# Swapping residues in a minibinder against a Methylobacterium ferredoxin domain

The target is a (2Fe-2S) ferredoxin domain-containing protein from Methylobacterium.

Target sequence: MAQSIQPDAAKRRTAKAGFSEIVLVCSKCAKRQGLPKRALRGMLKGGLRRRRPGLKLKVIETGCLGPCPKRALAVATGGSVERGRILLLDPASTPEEAVEAILPDFSPKPAIARGDAG

Starting binder sequence: ENDLARRFKLLARRYVELKKENKGGKLDDDDKKDIKKVLKEIQKVIKEADDVDDEILKEFEDLVKEYT

Modelled complex:
């Protein structure tokens, strides 16, 4: 007789299956800057994991989002598209800087941490 | 959860609208392929969530059909 099922819906292995946020990134902009596509995805996911560890981000790479600037990376979030805007990130951003640029569009509040200049 | 799924459906619709506006209402075949890819990726996220309202799934499926 096994009691091997100890599920615990309670807590230990739970994960919400859904992602908390989605962003769309232009792969043409990244390629134009000489970055591998995964570089932008990794930068955003890595920075977010440090800044908001409970928030899961789905990064979707697509072609042109409309504007396709030569010296920036075009990104769309739910909030930015709701305002009719496309965010333009600096290709030289650190992961933290890239995340700070998109984080205001995400619903959950960020943790209060000192590391943000404002 | 249903709130997240509704937000993702809204994101998808607004992305399509924004892309149309940026193209003056004229989407070429590459634009349509990009839209189809994005919508299918979002649909997959919505389908993996637990407890999503069937109405949201159906509305999203109808949106995908416009670009497939």
């Amino acid at each position: 007789m096994a009691q091997s099922i100890q599920p615990d819906a309670a807590k230990r292995r739970t994960a919400k299956a859904g992602f908390s946020e989605i962003v769309l990134v232009c792969s043409k902009c990244a390629k134009r800057q000489g970055l591998p596509k995964r570089a932008l995805r990794g930068m955003l996911k890595g920075g977010l994991r440090r800044r908001r560890p409970g928030l899961k981000l789905k990064v979707i790479e697509t072609g042109c989002l409309g504007p396709c600037p030569k010296r920036a990376l075009a990104v769309a979030t739910g909030g930015s598209v709701e305002r009719g805007r496309i965010l333009l990130l600096d290709p030289a951003s650190t992961p933290e800087e890239a995340v700070e640029a998109i984080l205001p569009d995400f619903s959950p509040k960020p943790a209060i941490a000192r590391g943000d200049a404002g | 959860e249903n709130d997240l799924a509704r937000r993702f459906k809204l994101l998808a619709r607004r992305y399509v609208e924004l892309k149309k506006e940026n193209k003056g209402g004229k989407l070429d075949d590459d634009d349509k392929k990009d839209i189809k890819k994005v919508l299918k990726e979002i649909q997959k996220v919505i389908k993996e969530a637990d407890d999503v309202d069937d109405e949201i799934l159906k509305e999203f499926e109808d949106l995908v059909k416009e670009y497939t």

All structures and outcomes here are computed, and none has been measured experimentally.

## R14V/D34H

Should R14V/D34H be made, predicted recognition of the target deteriorates sharply. In the starting design, our first baseline, binder Arg14 on helix 1 rests against target Val81, while Asp34 on helix 2 grazes target Thr62 and Gly63. The candidate cannot be placed reliably on the target, so neither swap can be singled out.

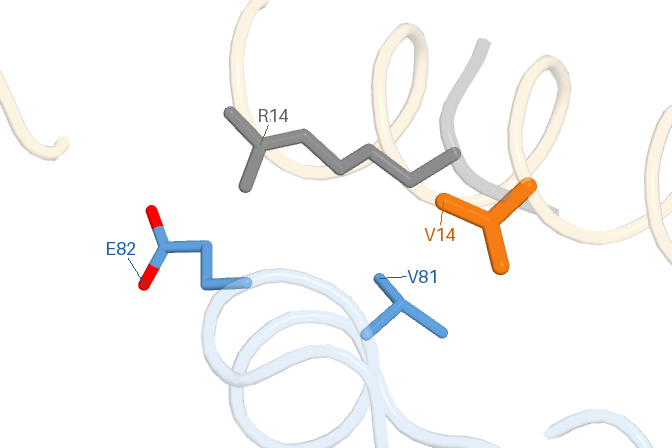
R14V near target Val81 and Glu82, with the old side chain gray, the new one orange and target residues blue. The close-ups each come from a single predicted structure, whose polar contacts are dashed; only those that persist from model to model count as bonds in the text.

## R7N/Y15Q

The computed outcome of R7N/Y15Q is a large loss in binding. On helix 1, binder Arg7 forms a salt bridge with target Glu21 and a hydrogen bond to Ser107, and binder Tyr15 covers target Leu24 and Leu65. No dependable complex emerges. Giving up both a charge pair and an aromatic cover for the leucines is a plausible cause.

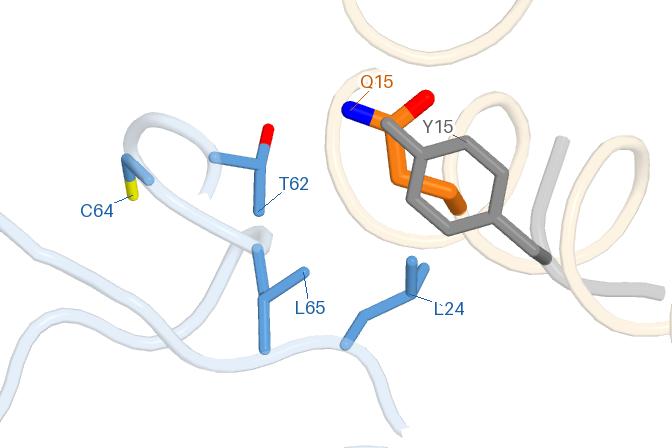
Y15Q with target Leu24, Thr62, Cys64 and Leu65.

## F8M

The model suggests that F8M leaves affinity lower than before. Binder Phe8 on helix 1 lies against target Glu21 and Ile22, whereas methionine keeps only Ile22. Binder Leu10 picks up target Glu82, but binder Val45 loses target Phe19. A broad ring probably covers this strand better than a flexible chain.

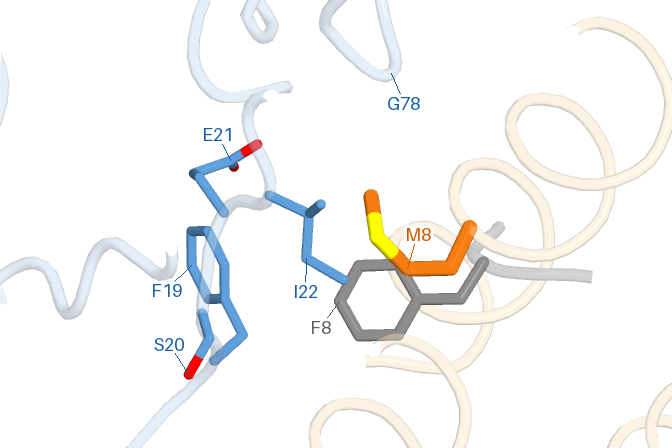
F8M with target Phe19, Ser20, Glu21, Ile22 and Gly78.

## E41D/I42V

In terms of predicted binding, E41D/I42V is a step backward from the baseline. Both swaps shorten helix 2 side chains. Binder Asp41 still meets target Ile60 but lacks the glutamate's salt bridge to target Lys58. Binder Val42 keeps the isoleucine's contact with target Ile22 and adds Ile60. The cost cannot be divided between them.

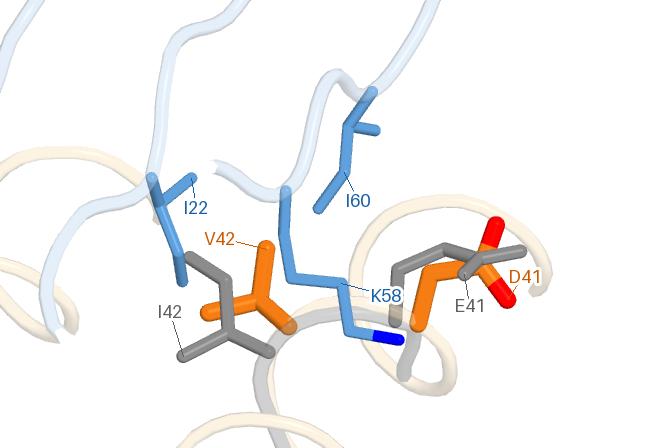
E41D/I42V with target Ile22, Lys58 and Ile60.

## D34S/E41Y

When D34S/E41Y is introduced, the modelled complex is much weaker, with no trustworthy placement. Binder Asp34 only brushes the target, while binder Glu41 pairs with target Lys58 and leans on Ile60. Tyrosine removes that charge and adds bulk, which may hurt, although the serine could also contribute.

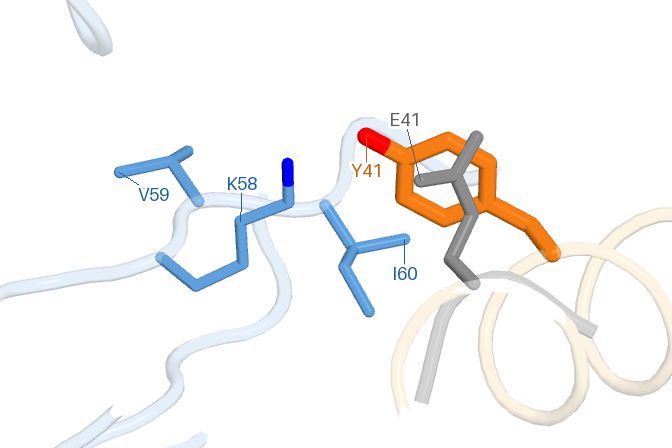
E41Y with target Lys58, Val59 and Ile60.

## L11F/R14D/K19R

Should L11F/R14D/K19R be made, predicted recognition improves, and this candidate becomes the baseline. All three swaps sit on helix 1. Binder Leu11 reaches target Ile22 and Gly78; phenylalanine keeps those and extends to Leu24, Thr77 and Val81. Binder Asp14 retains target Val81 and also touches Glu82. Binder Arg19 lies against target Leu65, where lysine bonded to the Cys64 backbone.

Better filling of a largely hydrophobic patch by Phe11 is an attractive explanation, but no candidate isolates it.

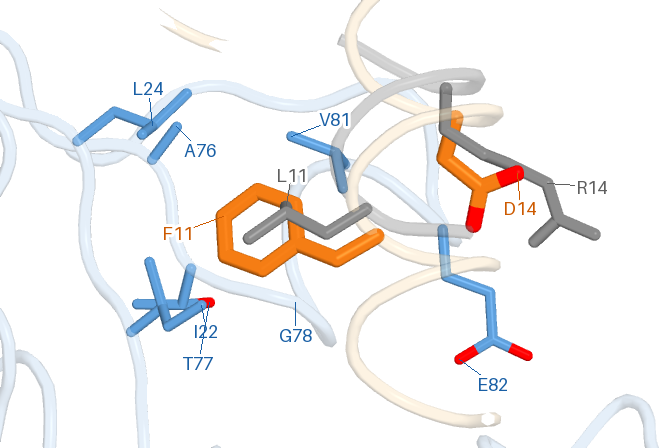
L11F/R14D with target Ile22, Leu24, Ala76, Thr77, Gly78, Val81 and Glu82.

## R19Y

The computed outcome of R19Y for engaging the target is a loss. Binder Arg19 contacts target Leu65, but tyrosine only skims Cys64. Binder Asp34 also loses its hydrogen bonds to target Thr62 and the Gly63 backbone, though binder Arg7 gains one to the target's Ser20 backbone. This loop seems to suit a long, flexible hydrogen-bond donor better than a rigid ring.

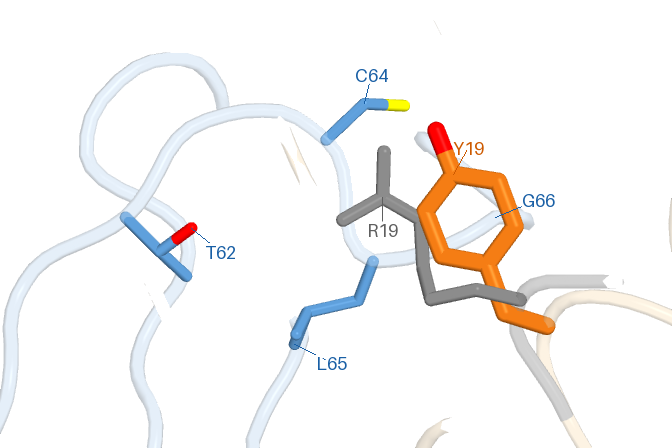
R19Y with target Thr62, Cys64, Leu65 and Gly66.

## E1S/D50E

The model suggests that E1S/D50E leaves affinity higher than before, so both swaps carry forward. Binder position 1 has no steady target contact either way, and loop residue 50 goes from none to a faint touch on target Lys16. Elsewhere, binder Tyr15 gains contacts with target Thr62 and Leu65, including a hydrogen bond to Thr62. The effect may be indirect, since the swapped residues' own contacts explain little.

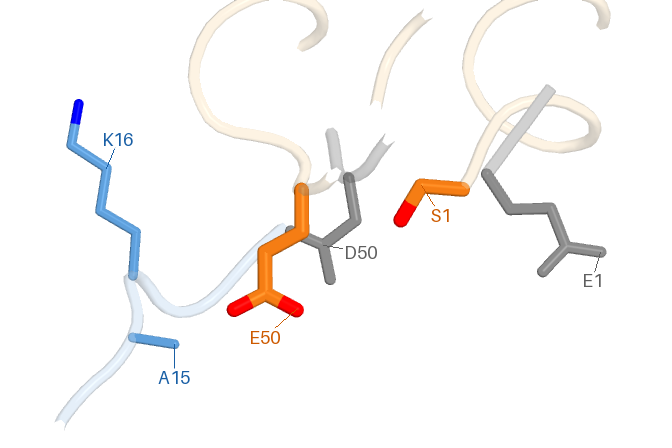
E1S/D50E with target Ala15 and Lys16.

## F8H/A49Y

In terms of predicted binding, F8H/A49Y is neither a gain nor a loss, and the baseline stays. Binder Phe8 now spans target Ser20, Glu21 and Ile22, while histidine holds only Ile22. In a binder loop, Tyr49 bonds to the backbone of target Phe19, where alanine made no steady contact. The two effects may cancel.

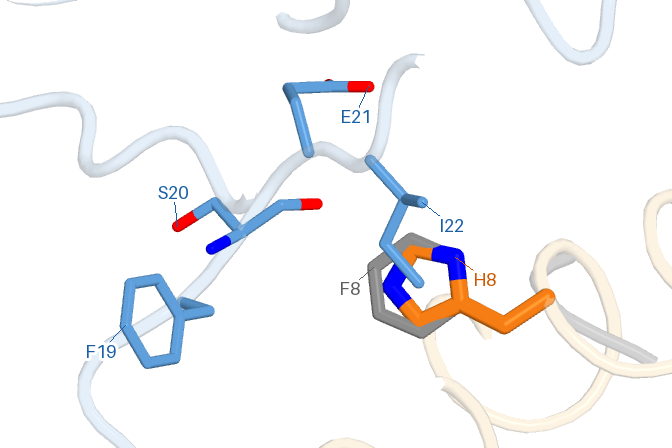
F8H with target Phe19, Ser20, Glu21 and Ile22.

## F8H/K37R/I42M

When F8H/K37R/I42M is introduced, the modelled complex is about as tight as before, so nothing is kept. Binder His8 touches target Glu21 and Ile22 and trades phenylalanine's packing against Ser20 for a bond to its backbone. On helix 2, Arg37 preserves lysine's bond to the target's Glu61 backbone, and Met42 preserves the contact with target Ile22.

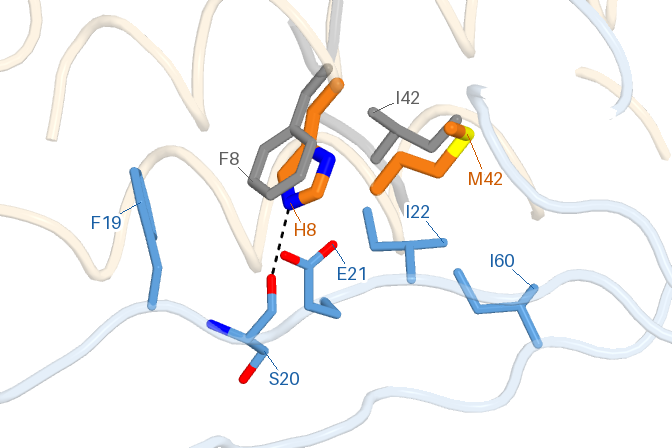
F8H/I42M with target Phe19, Ser20, Glu21, Ile22 and Ile60.

## F8H

Should F8H be made alone, predicted recognition deteriorates. Binder His8 again bonds to the target's Ser20 backbone and meets Glu21 and Ile22, but binder Leu4 loses target Ser20, and binder Tyr15 and Arg19 lose interactions with target Thr62. The smaller, more polar ring seems a poorer cover than phenylalanine, suggesting that its companion swaps compensated in the previous two candidates.

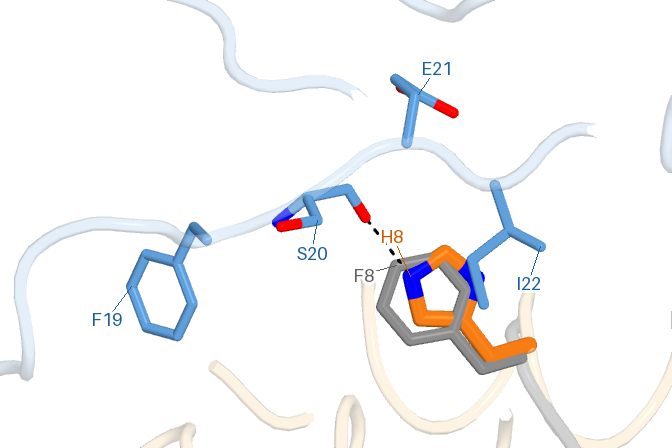
F8H with target Phe19, Ser20, Glu21 and Ile22.

## L4M/E41D

The computed outcome of L4M/E41D is a loss in binding, and the binder shifts on the target. On helix 1, Leu4 rests on target Ser20, whereas methionine just brushes Phe19. Binder Asp41 leaves the glutamate's partners, target Lys58 and Ile60, to hydrogen-bond with Thr62. Binder Tyr15 loses target Leu24 and its own bond to Thr62, so the rearrangement may cost more than it brings.

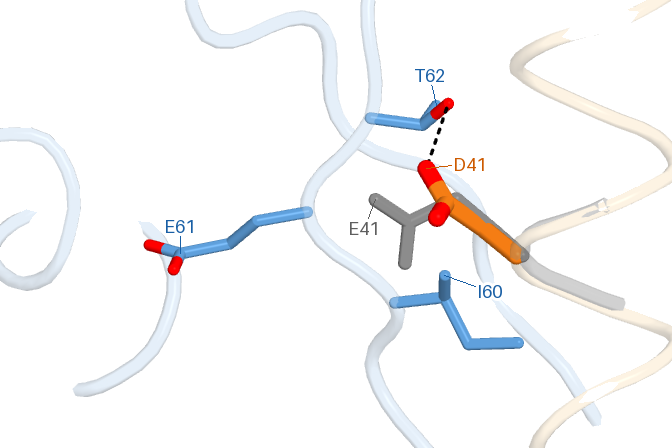
E41D with target Ile60, Glu61 and Thr62, the old binder laid onto the new pose.

## R7V/L18E/V45F

The model suggests that R7V/L18E/V45F leaves affinity far lower than before, and it finds no convincing arrangement. Binder Arg7 pairs with target Glu21, binder Leu18 contacts target Val81 and Ile86, and binder Val45 nestles among target Phe19, Ile22 and Lys58. A lost salt bridge, a charge on a hydrophobic patch or crowding by the new ring could each be responsible.

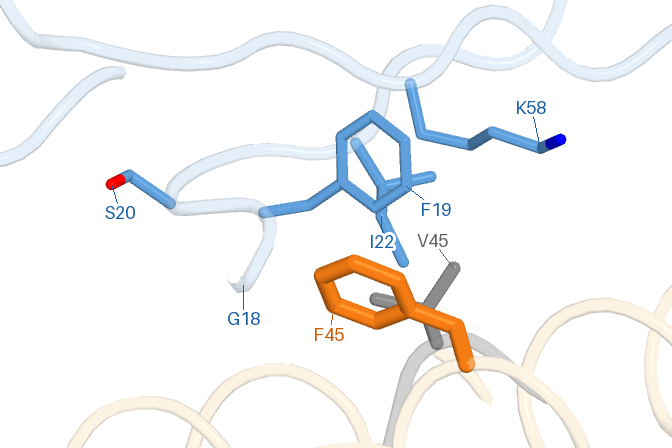
V45F with target Gly18, Phe19, Ser20, Ile22 and Lys58, the variant laid onto the baseline's pose.

## D14N/Y15L/I42E

In terms of predicted binding, D14N/Y15L/I42E is a long step backward, with no reliable docking. Asparagine is a mild change for binder Asp14, beside target Val81. Leucine, however, lacks the ring that binder Tyr15 lays over target Leu24 and Leu65 and the hydroxyl that can bond to Thr62. Binder Glu42 would also put a charge against target Ile22. The latter two are the likelier causes.

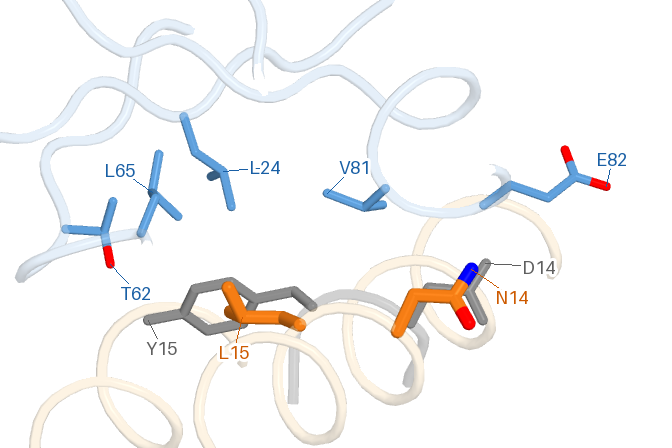
D14N/Y15L with target Leu24, Thr62, Leu65, Val81 and Glu82, the variant laid onto the baseline's pose.

## K37R

When K37R is introduced alone, the modelled complex is tighter, making this the new baseline. At binder position 37, both side chains bond to the backbone of target Glu61. Arginine's guanidinium group may do so with better geometry, but the contacts don't explain the gain: binder Asp34 even loses its bond to target Thr62, and binder Val38 loses target Leu24.

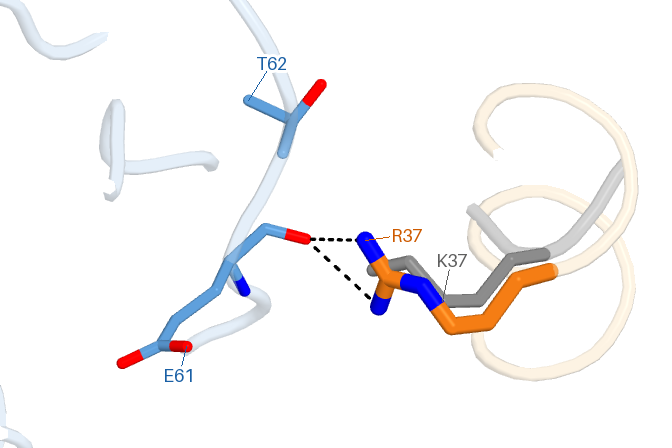
K37R with target Glu61 and Thr62.

## D30K

Should D30K be made, predicted recognition continues essentially unaltered, and the swap is dropped. Neither side chain at this helix 2 position makes steady contact with the target, which probably explains why reversing the charge matters so little.

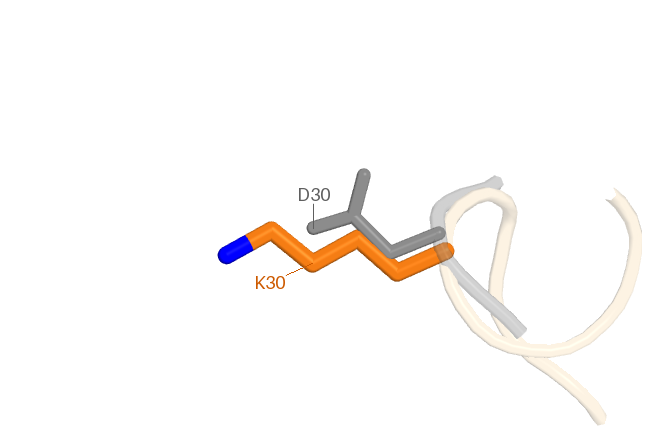
D30K, with no target residue close enough to draw.

## F8H/E41D

The computed outcome of F8H/E41D is a loss in binding. Binder His8 bonds to the target's Ser20 backbone and keeps Ile22, but gives up phenylalanine's contact with Glu21. Binder Asp41 touches target Ile60, as glutamate does. The result fits the cost of F8H alone, though aspartate may add to it.

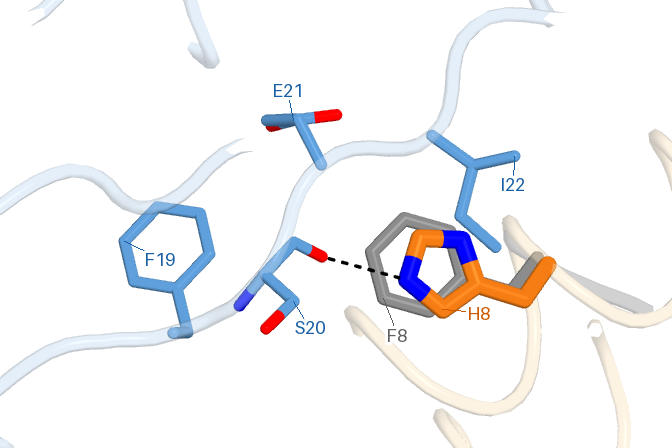
F8H with target Phe19, Ser20, Glu21 and Ile22.

## E41D

The model suggests that E41D by itself leaves affinity lower than before. The binder shifts as residue 41 moves from target Ile60 to a hydrogen bond with Thr62. Binder Val38 trades target Ile60 for Leu24, and binder Phe8 loses target Ser20. This baseline has no salt bridge from Glu41 to lose, so glutamate's extra length may be what helps seat helix 2.

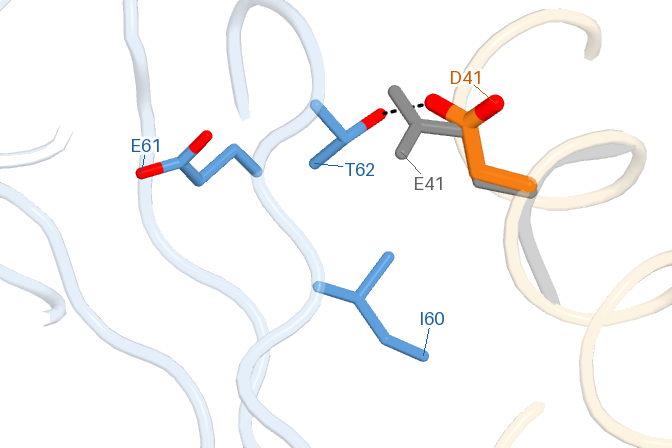
E41D with target Ile60, Glu61 and Thr62, the old binder laid onto the new pose.

## A5P/K58R

In terms of predicted binding, A5P/K58R is level with the baseline and is not adopted. Binder positions 5 (helix 1) and 58 (helix 3) have no steady target contact before or after. Proline can disrupt a helix, but may be tolerated this near its start.

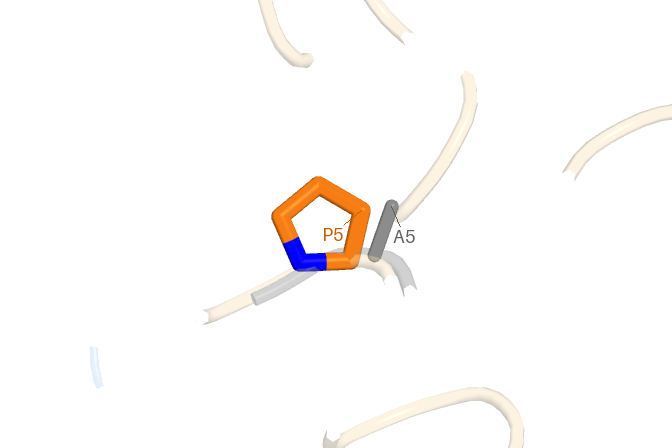
A5P, with no target residue close enough to draw.

## What this target wants from a binder

The best design carries E1S/L11F/R14D/K19R/K37R/D50E, and its confidently modelled complex is predicted to bind far better than the start.

Final sequence: SNDLARRFKLFARDYVELRKENKGGKLDDDDKKDIKRVLKEIQKVIKEAEDVDDEILKEFEDLVKEYT

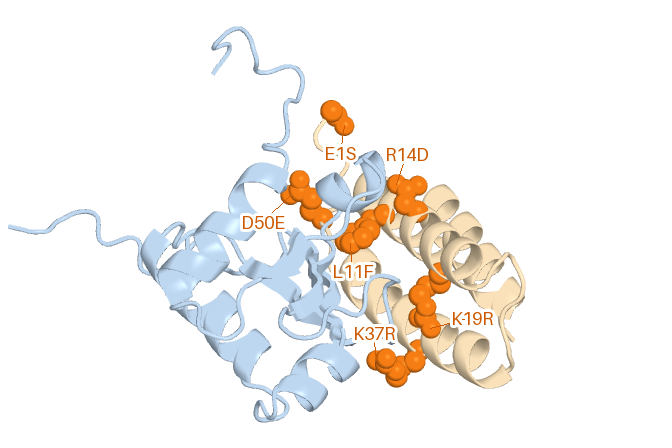
The whole final complex, with the target pale blue, the binder pale orange and side chains that differ from the start as orange spheres.

On helix 1, the predictions favor a row of aromatic side chains. Binder Phe8 covers target Ser20 to Ile22, and outperforms both methionine and histidine. Binder Phe11, gained alongside other swaps, fills the patch between target Ile22, Leu24 and Val81. Binder Tyr15 covers target Leu24 and Leu65 while bonding to Thr62. Around them, binder Leu18, Val38, Ile42 and Val45 supply aliphatic contacts with target Ile86, Ile60, Ile22 and Phe19.

At the polar edge, the predictions favor long side chains. Binder Arg19 and Arg37 reach the target backbone at Cys64 and Glu61, and glutamate suits binder position 41, beside target Ile60, better than aspartate. Binder Asn22 and Asp34 add hydrogen bonds to the backbone of the target's loop at Leu65 and Gly63.

The predictions argue against tyrosine at binder position 19 and against smaller or more polar residues at 8. Replacing binder Arg7 or Tyr15, adding a charge at 18 or 42, or enlarging 45 also looks risky, although those swaps appear only in combinations.